The target was the [CysO sulfur-carrier protein]-S-L-cysteine hydrolase of Candidatus Hakubella thermalkaliphila.

Target sequence: MLRIRPEHIKQIIEHARREHPLECCGFLVGKDNEALKVYEMSNVDKSRTTYLMDPREQLQVYKQMEKDGTEIVGIYHSHPHSEAFPSPTDLRKVFYEDVYYLIVSLSDWDRPTVRVFKLIDSKIKEEEMVEIG

Starting minibinder sequence: QSKGDFKLTSEGLKELGDAIADGKVDVDLYTEKDFKEYIKALRENIEKLKGIDKKLHKALKATLKYLELAYKEFLANQ

Backbone model:
Amino acid sequence: MLRIRPEHIKQIIEHARREHPLECCGFLVGKDNEALKVYEMSNVDKSRTTYLMDPREQLQVYKQMEKDGTEIVGIYHSHPHSEAFPSPTDLRKVFYEDVYYLIVSLSDWDRPTVRVFKLIDSKIKEEEMVEIG
Amino acid sequence: QSKGDFKLTSEGLKELGDAIADGKVDVDLYTEKDFKEYIKALRENIEKLKGIDKKLHKALKATLKYLELAYKEFLANQ
């Protein structure tokens, strides 16, 4: 299960709202399935339906994780107009198989939904998210 | 800016990734040979590190992703 703080969920939702109608994306960084920090990333696709985190920003996050002794726990992105569920494109673009994928849907602007998955071998497994702290 | 000169070991390729992240390397100065050499070395070292050094393995994968995108853009501009 993914362990995450309410303030980080709020941060991710606010990021998704700021980027609407484009997809937003970012890293969940921490340790032992616990997200300790959210890195909001630039989506270089600038697209309503796809995302690609800026590769230079990704390298900067890796450098910071080395200093902090942390690792990637998850990757998030938003669906501005569709449900919080992995698309076929999301599955084809999986690079990190050992992390959580968090998807925020803004299809209902006032009541965003957040769902968490593991995407291993092109299989979708929904995972539990536990709010902590 | 500079192309840098990095060893093709896991340690050297980490230094390459760090230098790119810090803005010390300008990949726009790279030739096709430069891209091919670093990408090949990254793929080989990533495979060797799987299951041995998780943090370095992930760092090299991130560097590979960056260089593959830059190489695609290089080819598109030929």

All structures and outcomes below were predicted rather than measured, and real binding may differ.

## Leu69 to Gly

Compared with the starting sequence, the binder mutation Leu69 to Gly was computed to be strongly negative for binding. Leu69, on helix 3, had rested against target Pro55, and the glycine candidate could not be placed reliably. Glycine removes the nonpolar side chain and tends to destabilize helices, so either effect may have contributed.

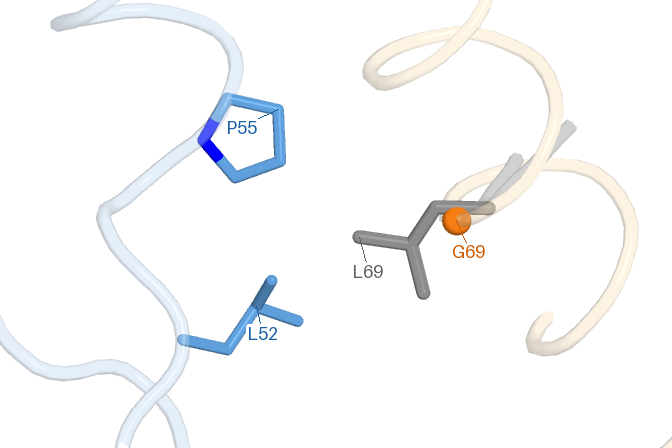
Binder Leu69 to Gly, with the old residue in gray, the new in orange, and target Leu52 and Pro55 in blue. Each close-up shows one of several predicted models, with close polar atoms joined by dashes; some don't hold up in repeat predictions, and the text doesn't count them.

## Leu69 to Glu

Leu69 to Glu left the binder's predicted hold looser than that of the parent sequence, the best design so far. Again no dependable pose emerged. Glutamate suits a helix better than glycine, but its charge was probably a poor match for the ring of target Pro55. Leu69 stayed.

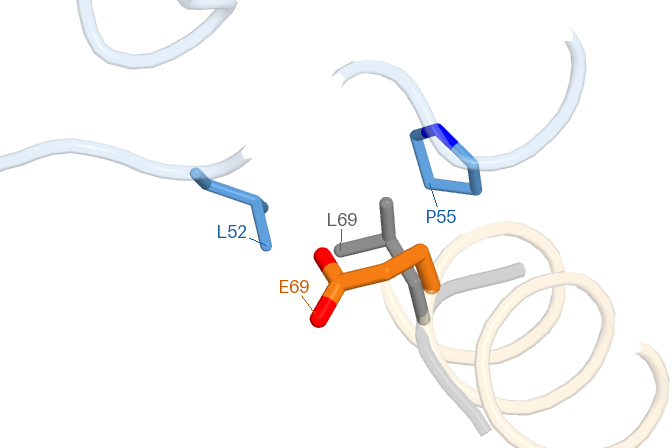
Binder Leu69 to Glu, beside target Leu52 and Pro55.

## Ala21 to Phe

Taken on its own, Ala21 to Phe appeared to strongly disfavor predicted binding. Ala21, on helix 1, had nestled against target Leu59 and Gln60, with a backbone hydrogen bond to the latter. The candidate's placement was uncertain, suggesting that this close approach left no room for an aromatic ring.

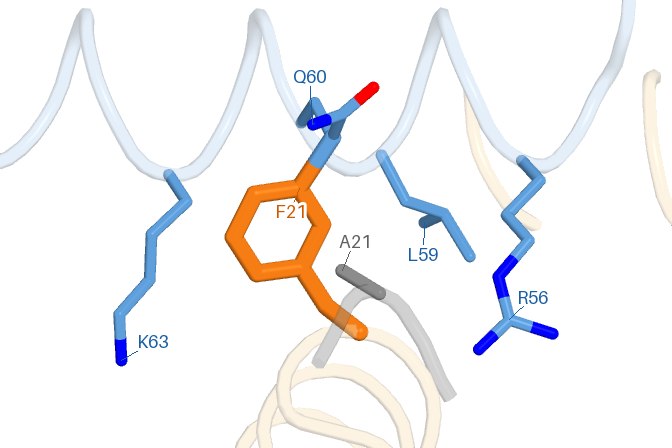
Binder Ala21 to Phe, among target Arg56, Leu59, Gln60 and Lys63.

## Lys58 to Asn

Against the parent sequence, Lys58 to Asn was computed to be flat for binding. On helix 3, the lysine's salt bridge to target Asp98 gave way to contacts with target Tyr62 and Tyr96, including a backbone hydrogen bond to Tyr62. Gains and losses may have balanced, and the mutation was not kept.

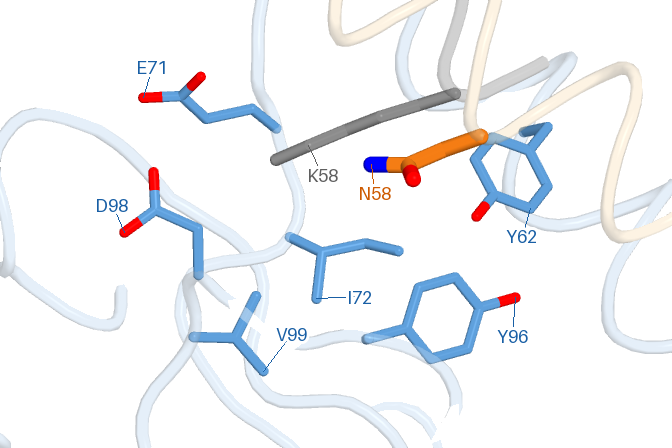
Binder Lys58 to Asn, near target Tyr62, Tyr96 and Asp98.

## Asp22 to Trp

Asp22 to Trp left the modelled hold much looser. Asp22, on helix 1, had lain against target Lys63 and formed a salt bridge with it, whereas the candidate had no trustworthy pose. Lost charge pairing, added bulk or both could have been responsible.

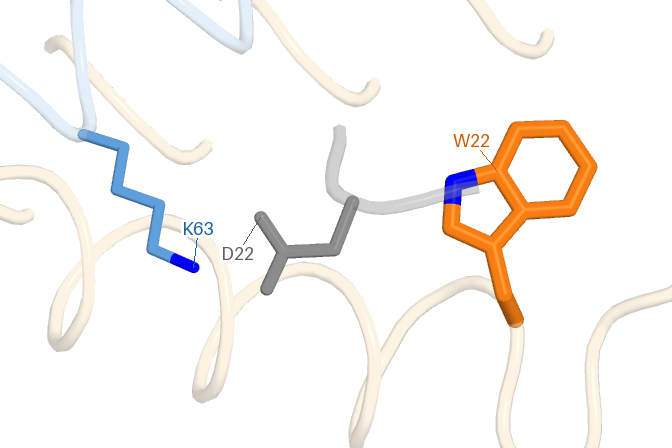
Binder Asp22 to Trp, overlaid on the parent sequence's pose beside target Lys63.

## Ala62 to Ile

By itself, Ala62 to Ile appeared to strongly favor predicted binding. The alanine, on helix 3, had only grazed target Leu59 and Tyr96. Isoleucine reached target Pro55, Gln58, Leu59, Tyr62 and Phe95, probably filling a largely nonpolar hollow.

Elsewhere, binder Ile20 gained contact with target Arg56, while binder Asp22 stopped packing against target Lys63. The binder also lost Lys54's salt bridge to target Asp98 and Lys61's hydrogen bond to the backbone of target Phe95. Better burial apparently outweighed these losses, and this candidate became the parent sequence.

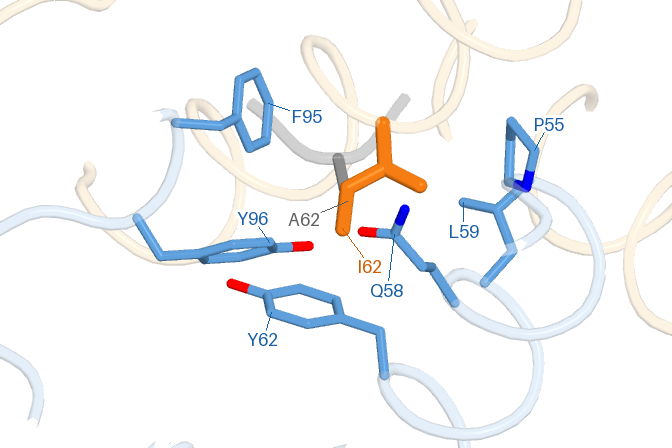
Binder Ala62 to Ile, among target Pro55, Gln58, Leu59, Tyr62, Phe95 and Tyr96.

## Ala21 to Leu

On the new parent sequence, Ala21 to Leu was computed to be strongly negative for binding. Alanine had still fitted against target Leu59 and Gln60, but leucine yielded no reliable arrangement. Since aliphatic and aromatic replacements both fared badly, size was the likely problem.

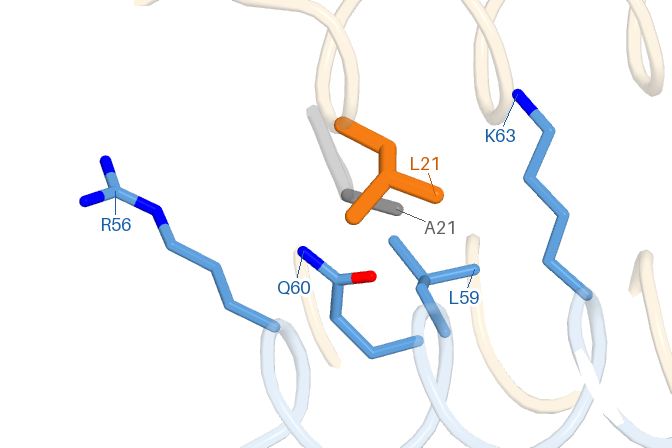
Binder Ala21 to Leu, among target Arg56, Leu59, Gln60 and Lys63.

## Ile20 to Glu

Ile20 to Glu left the expected grip on the target far looser. Ile20, on helix 1, had leaned on target Arg56 and Leu59, with a backbone hydrogen bond to Arg56. Although glutamate can pair with arginine, no convincing complex formed in the prediction. Nonpolar coverage seemed more valuable here than an opposite charge.

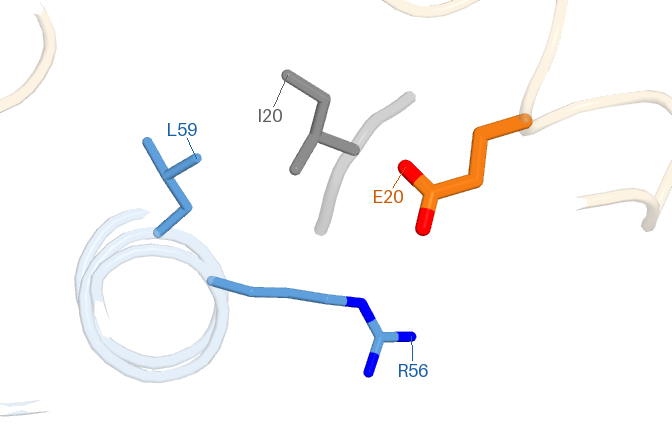
Binder Ile20 to Glu, overlaid on the parent sequence's pose beside target Arg56 and Leu59.

## Lys65 to Trp

In isolation, Lys65 to Trp appeared to disfavor modelled binding. The helix 3 lysine had touched target Pro55, and tryptophan kept that contact while adding target Leu52 and Phe95. The broader contact did not explain the decline, and Lys65 stayed.

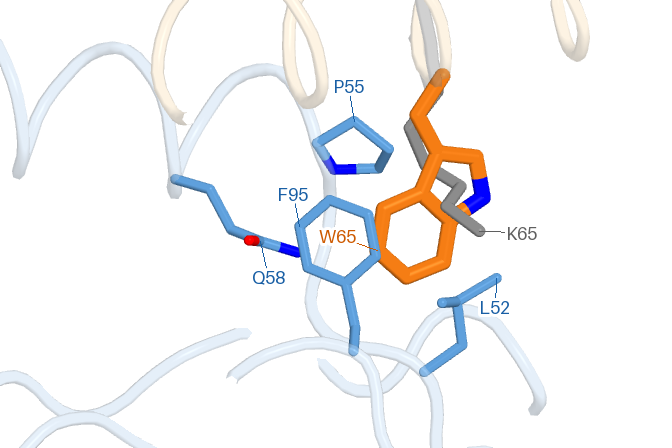
Binder Lys65 to Trp, near target Leu52, Pro55, Gln58 and Phe95.

## Lys61 to Ile

Relative to the parent sequence, Lys61 to Ile was computed to be strongly negative for binding. This helix 3 position kept its contact with target Phe95 and added target Tyr96. Binder Lys50 also gained a salt bridge to target Glu97, and binder Tyr66 reached target Leu59.

On helix 1, however, Ile20 lost its packing and hydrogen bond with target Arg56, and Ala21 lost its hydrogen bond to target Gln60. The local gain may have shifted the binder at that helix's expense.

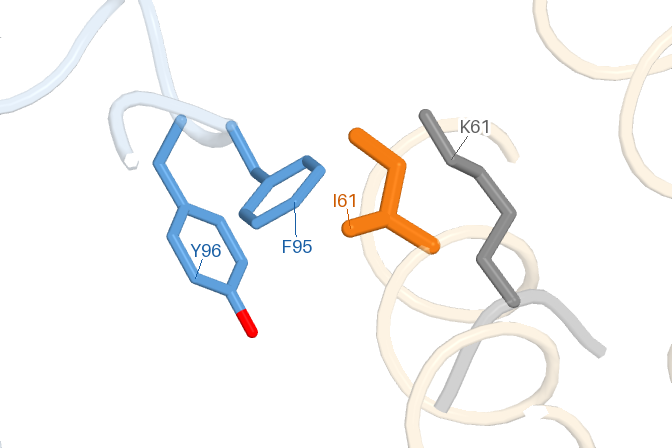
Binder Lys61 to Ile, beside target Phe95 and Tyr96.

## Lys58 to Gln

Lys58 to Gln left the predicted hold tighter. In the parent sequence, Lys58 now lay against target Tyr62 and Tyr96. Glutamine kept those neighbors and added target Phe95, while binder Lys54 regained its salt bridge to target Asp98. A neutral side chain with more reach than asparagine may have suited this aromatic patch. The mutation was carried forward alongside Ile62.

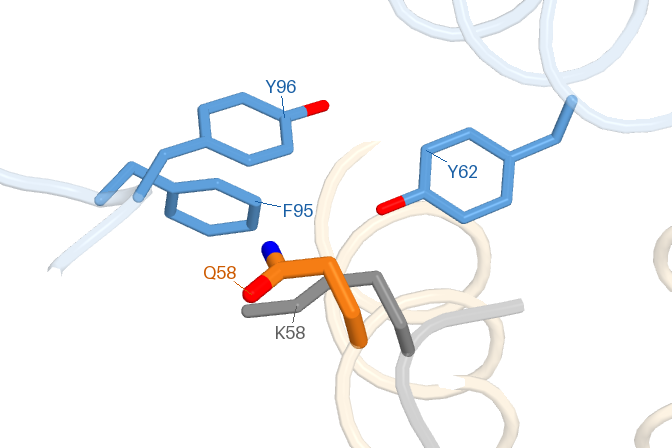
Binder Lys58 to Gln, among target Tyr62, Phe95 and Tyr96.

## Tyr66 to Glu

Taken alone, Tyr66 to Glu appeared to strongly disfavor computed binding. The helix 3 tyrosine had covered target Pro55 and Arg56. Glutamate retained only Pro55 and brought a negative charge close to target Asp54, while binder Gln58 lost touch with target Phe95. Repulsion and reduced packing probably both contributed.

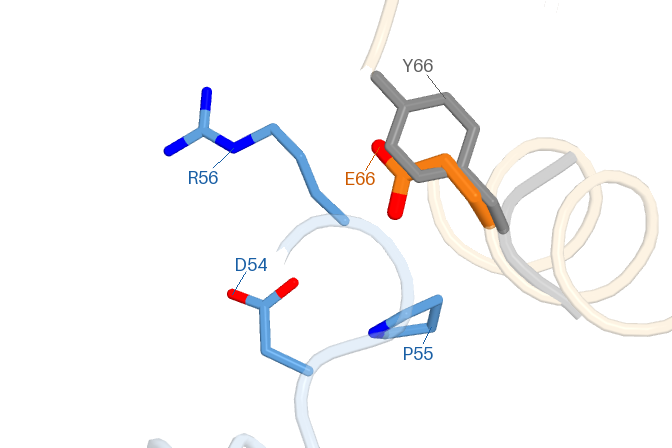
Binder Tyr66 to Glu, near target Asp54, Pro55 and Arg56.

## Gln58 to Leu

Against the parent sequence, binder Gln58 to Leu was computed to be positive for binding. Leucine stayed against target Tyr62 and Tyr96 but gave up target Phe95. Target Tyr62 gained a backbone hydrogen bond with binder Lys55 and contact with binder Ala59, while parting from binder Ile62. Binder Lys54 lost its salt bridge to target Asp98.

A fully nonpolar side chain plausibly matched the tyrosine rings better than an amide did. This candidate became the parent sequence.

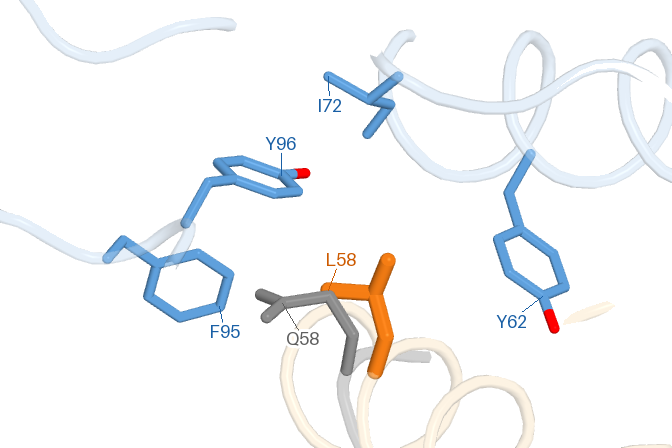
Binder Gln58 to Leu, among target Tyr62, Ile72, Phe95 and Tyr96.

## Ala59 to Ile

Ala59 to Ile left the modelled hold about as it was. Both side chains met target Tyr62 from helix 3. Binder Leu58 gained contact with target Phe95, but binder Lys55 lost its hydrogen bond to target Tyr62. The extra bulk seemed tolerated without benefit, so Ala59 stayed.

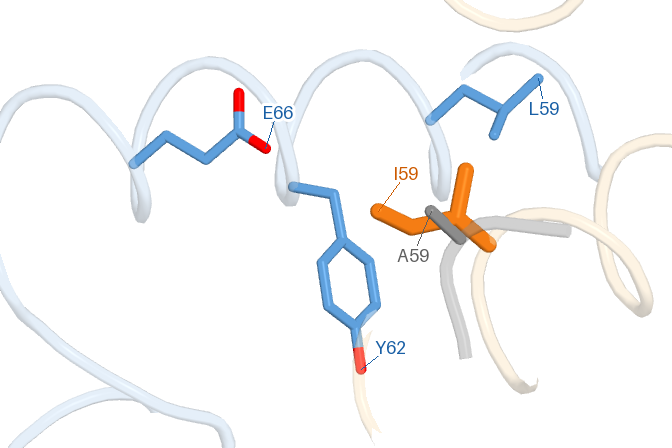
Binder Ala59 to Ile, near target Leu59, Tyr62 and Glu66.

## Lys72 to Glu

On its own, Lys72 to Glu appeared binding-neutral in the prediction. Neither residue made lasting contact with the target, although binder Lys65 picked up target Leu52. This helix 3 position probably lay too far from the interface for charge reversal to matter, and the mutation was not kept.

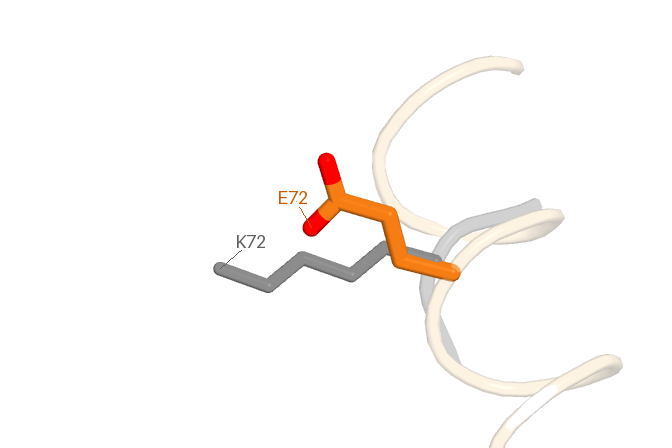
Binder Lys72 to Glu, with no target residue near enough to draw.

## Lys61 to Trp

Compared with the parent sequence, Lys61 to Trp was computed to be negative for binding. Lysine had both touched target Phe95 and hydrogen-bonded to its backbone, whereas tryptophan kept only the packing. Binder His57 and Leu58 gained contact with that phenylalanine, and binder Lys54 paired again with target Asp98.

The missing hydrogen bond may have mattered, but isoleucine had fared badly against a parent sequence that lacked it. Lysine's slender, flexible shape may therefore also have counted.

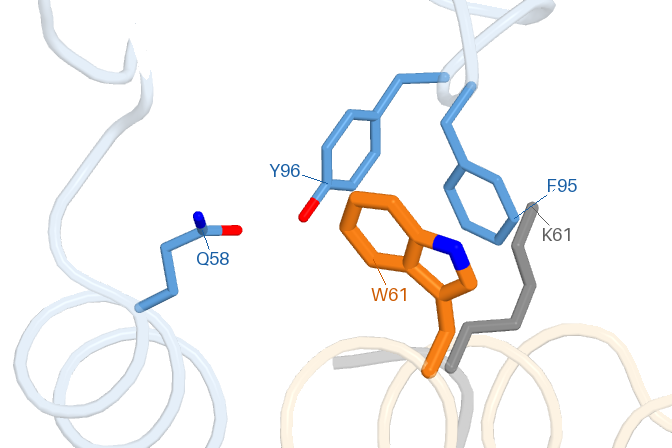
Binder Lys61 to Trp, near target Gln58, Phe95 and Tyr96.

## The final design and the target's preferences

The best candidate carried Ala62 to Ile and Lys58 to Leu, the latter by way of glutamine. It was predicted to bind far better than the starting sequence, with a confidently modelled interface.

Final sequence: QSKGDFKLTSEGLKELGDAIADGKVDVDLYTEKDFKEYIKALRENIEKLKGIDKKLHLALKITLKYLELAYKEFLANQ

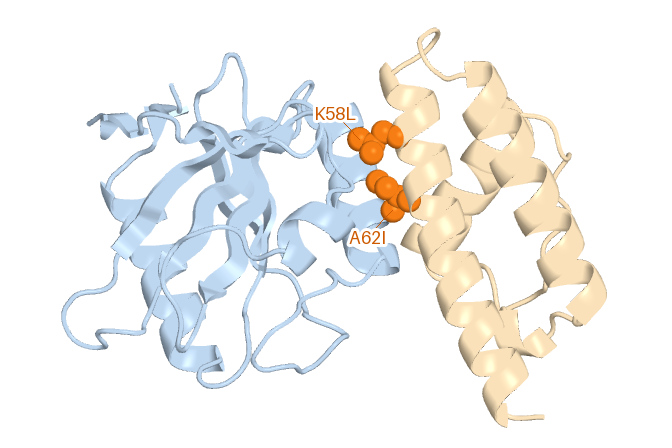
The final complex, with the target pale blue, the binder pale orange and the changed side chains, Leu58 and Ile62, as orange spheres.

On binder helix 3, the predictions favored nonpolar side chains fitted to the target's surface: Ile62 among target Pro55, Leu59, Phe95 and Tyr96, Leu58 against target Tyr62 and Tyr96, and Leu69 on target Pro55. They also favored aromatic Tyr66 over target Pro55 and Arg56, and flexible lysines at binder positions 61 and 65, beside target Phe95. On helix 1, they favored nonpolar Ile20 against target Arg56 and Leu59, small Ala21 against target Leu59 and Gln60, and acidic Asp22 opposite target Lys63.

Binder positions 59 and 72 tolerated the replacements tried. The predictions argued against bulky residues at binder positions 21 and 22, glutamate at 20, 66 or 69, glycine at 69, tryptophan at 61 or 65, and isoleucine at 61.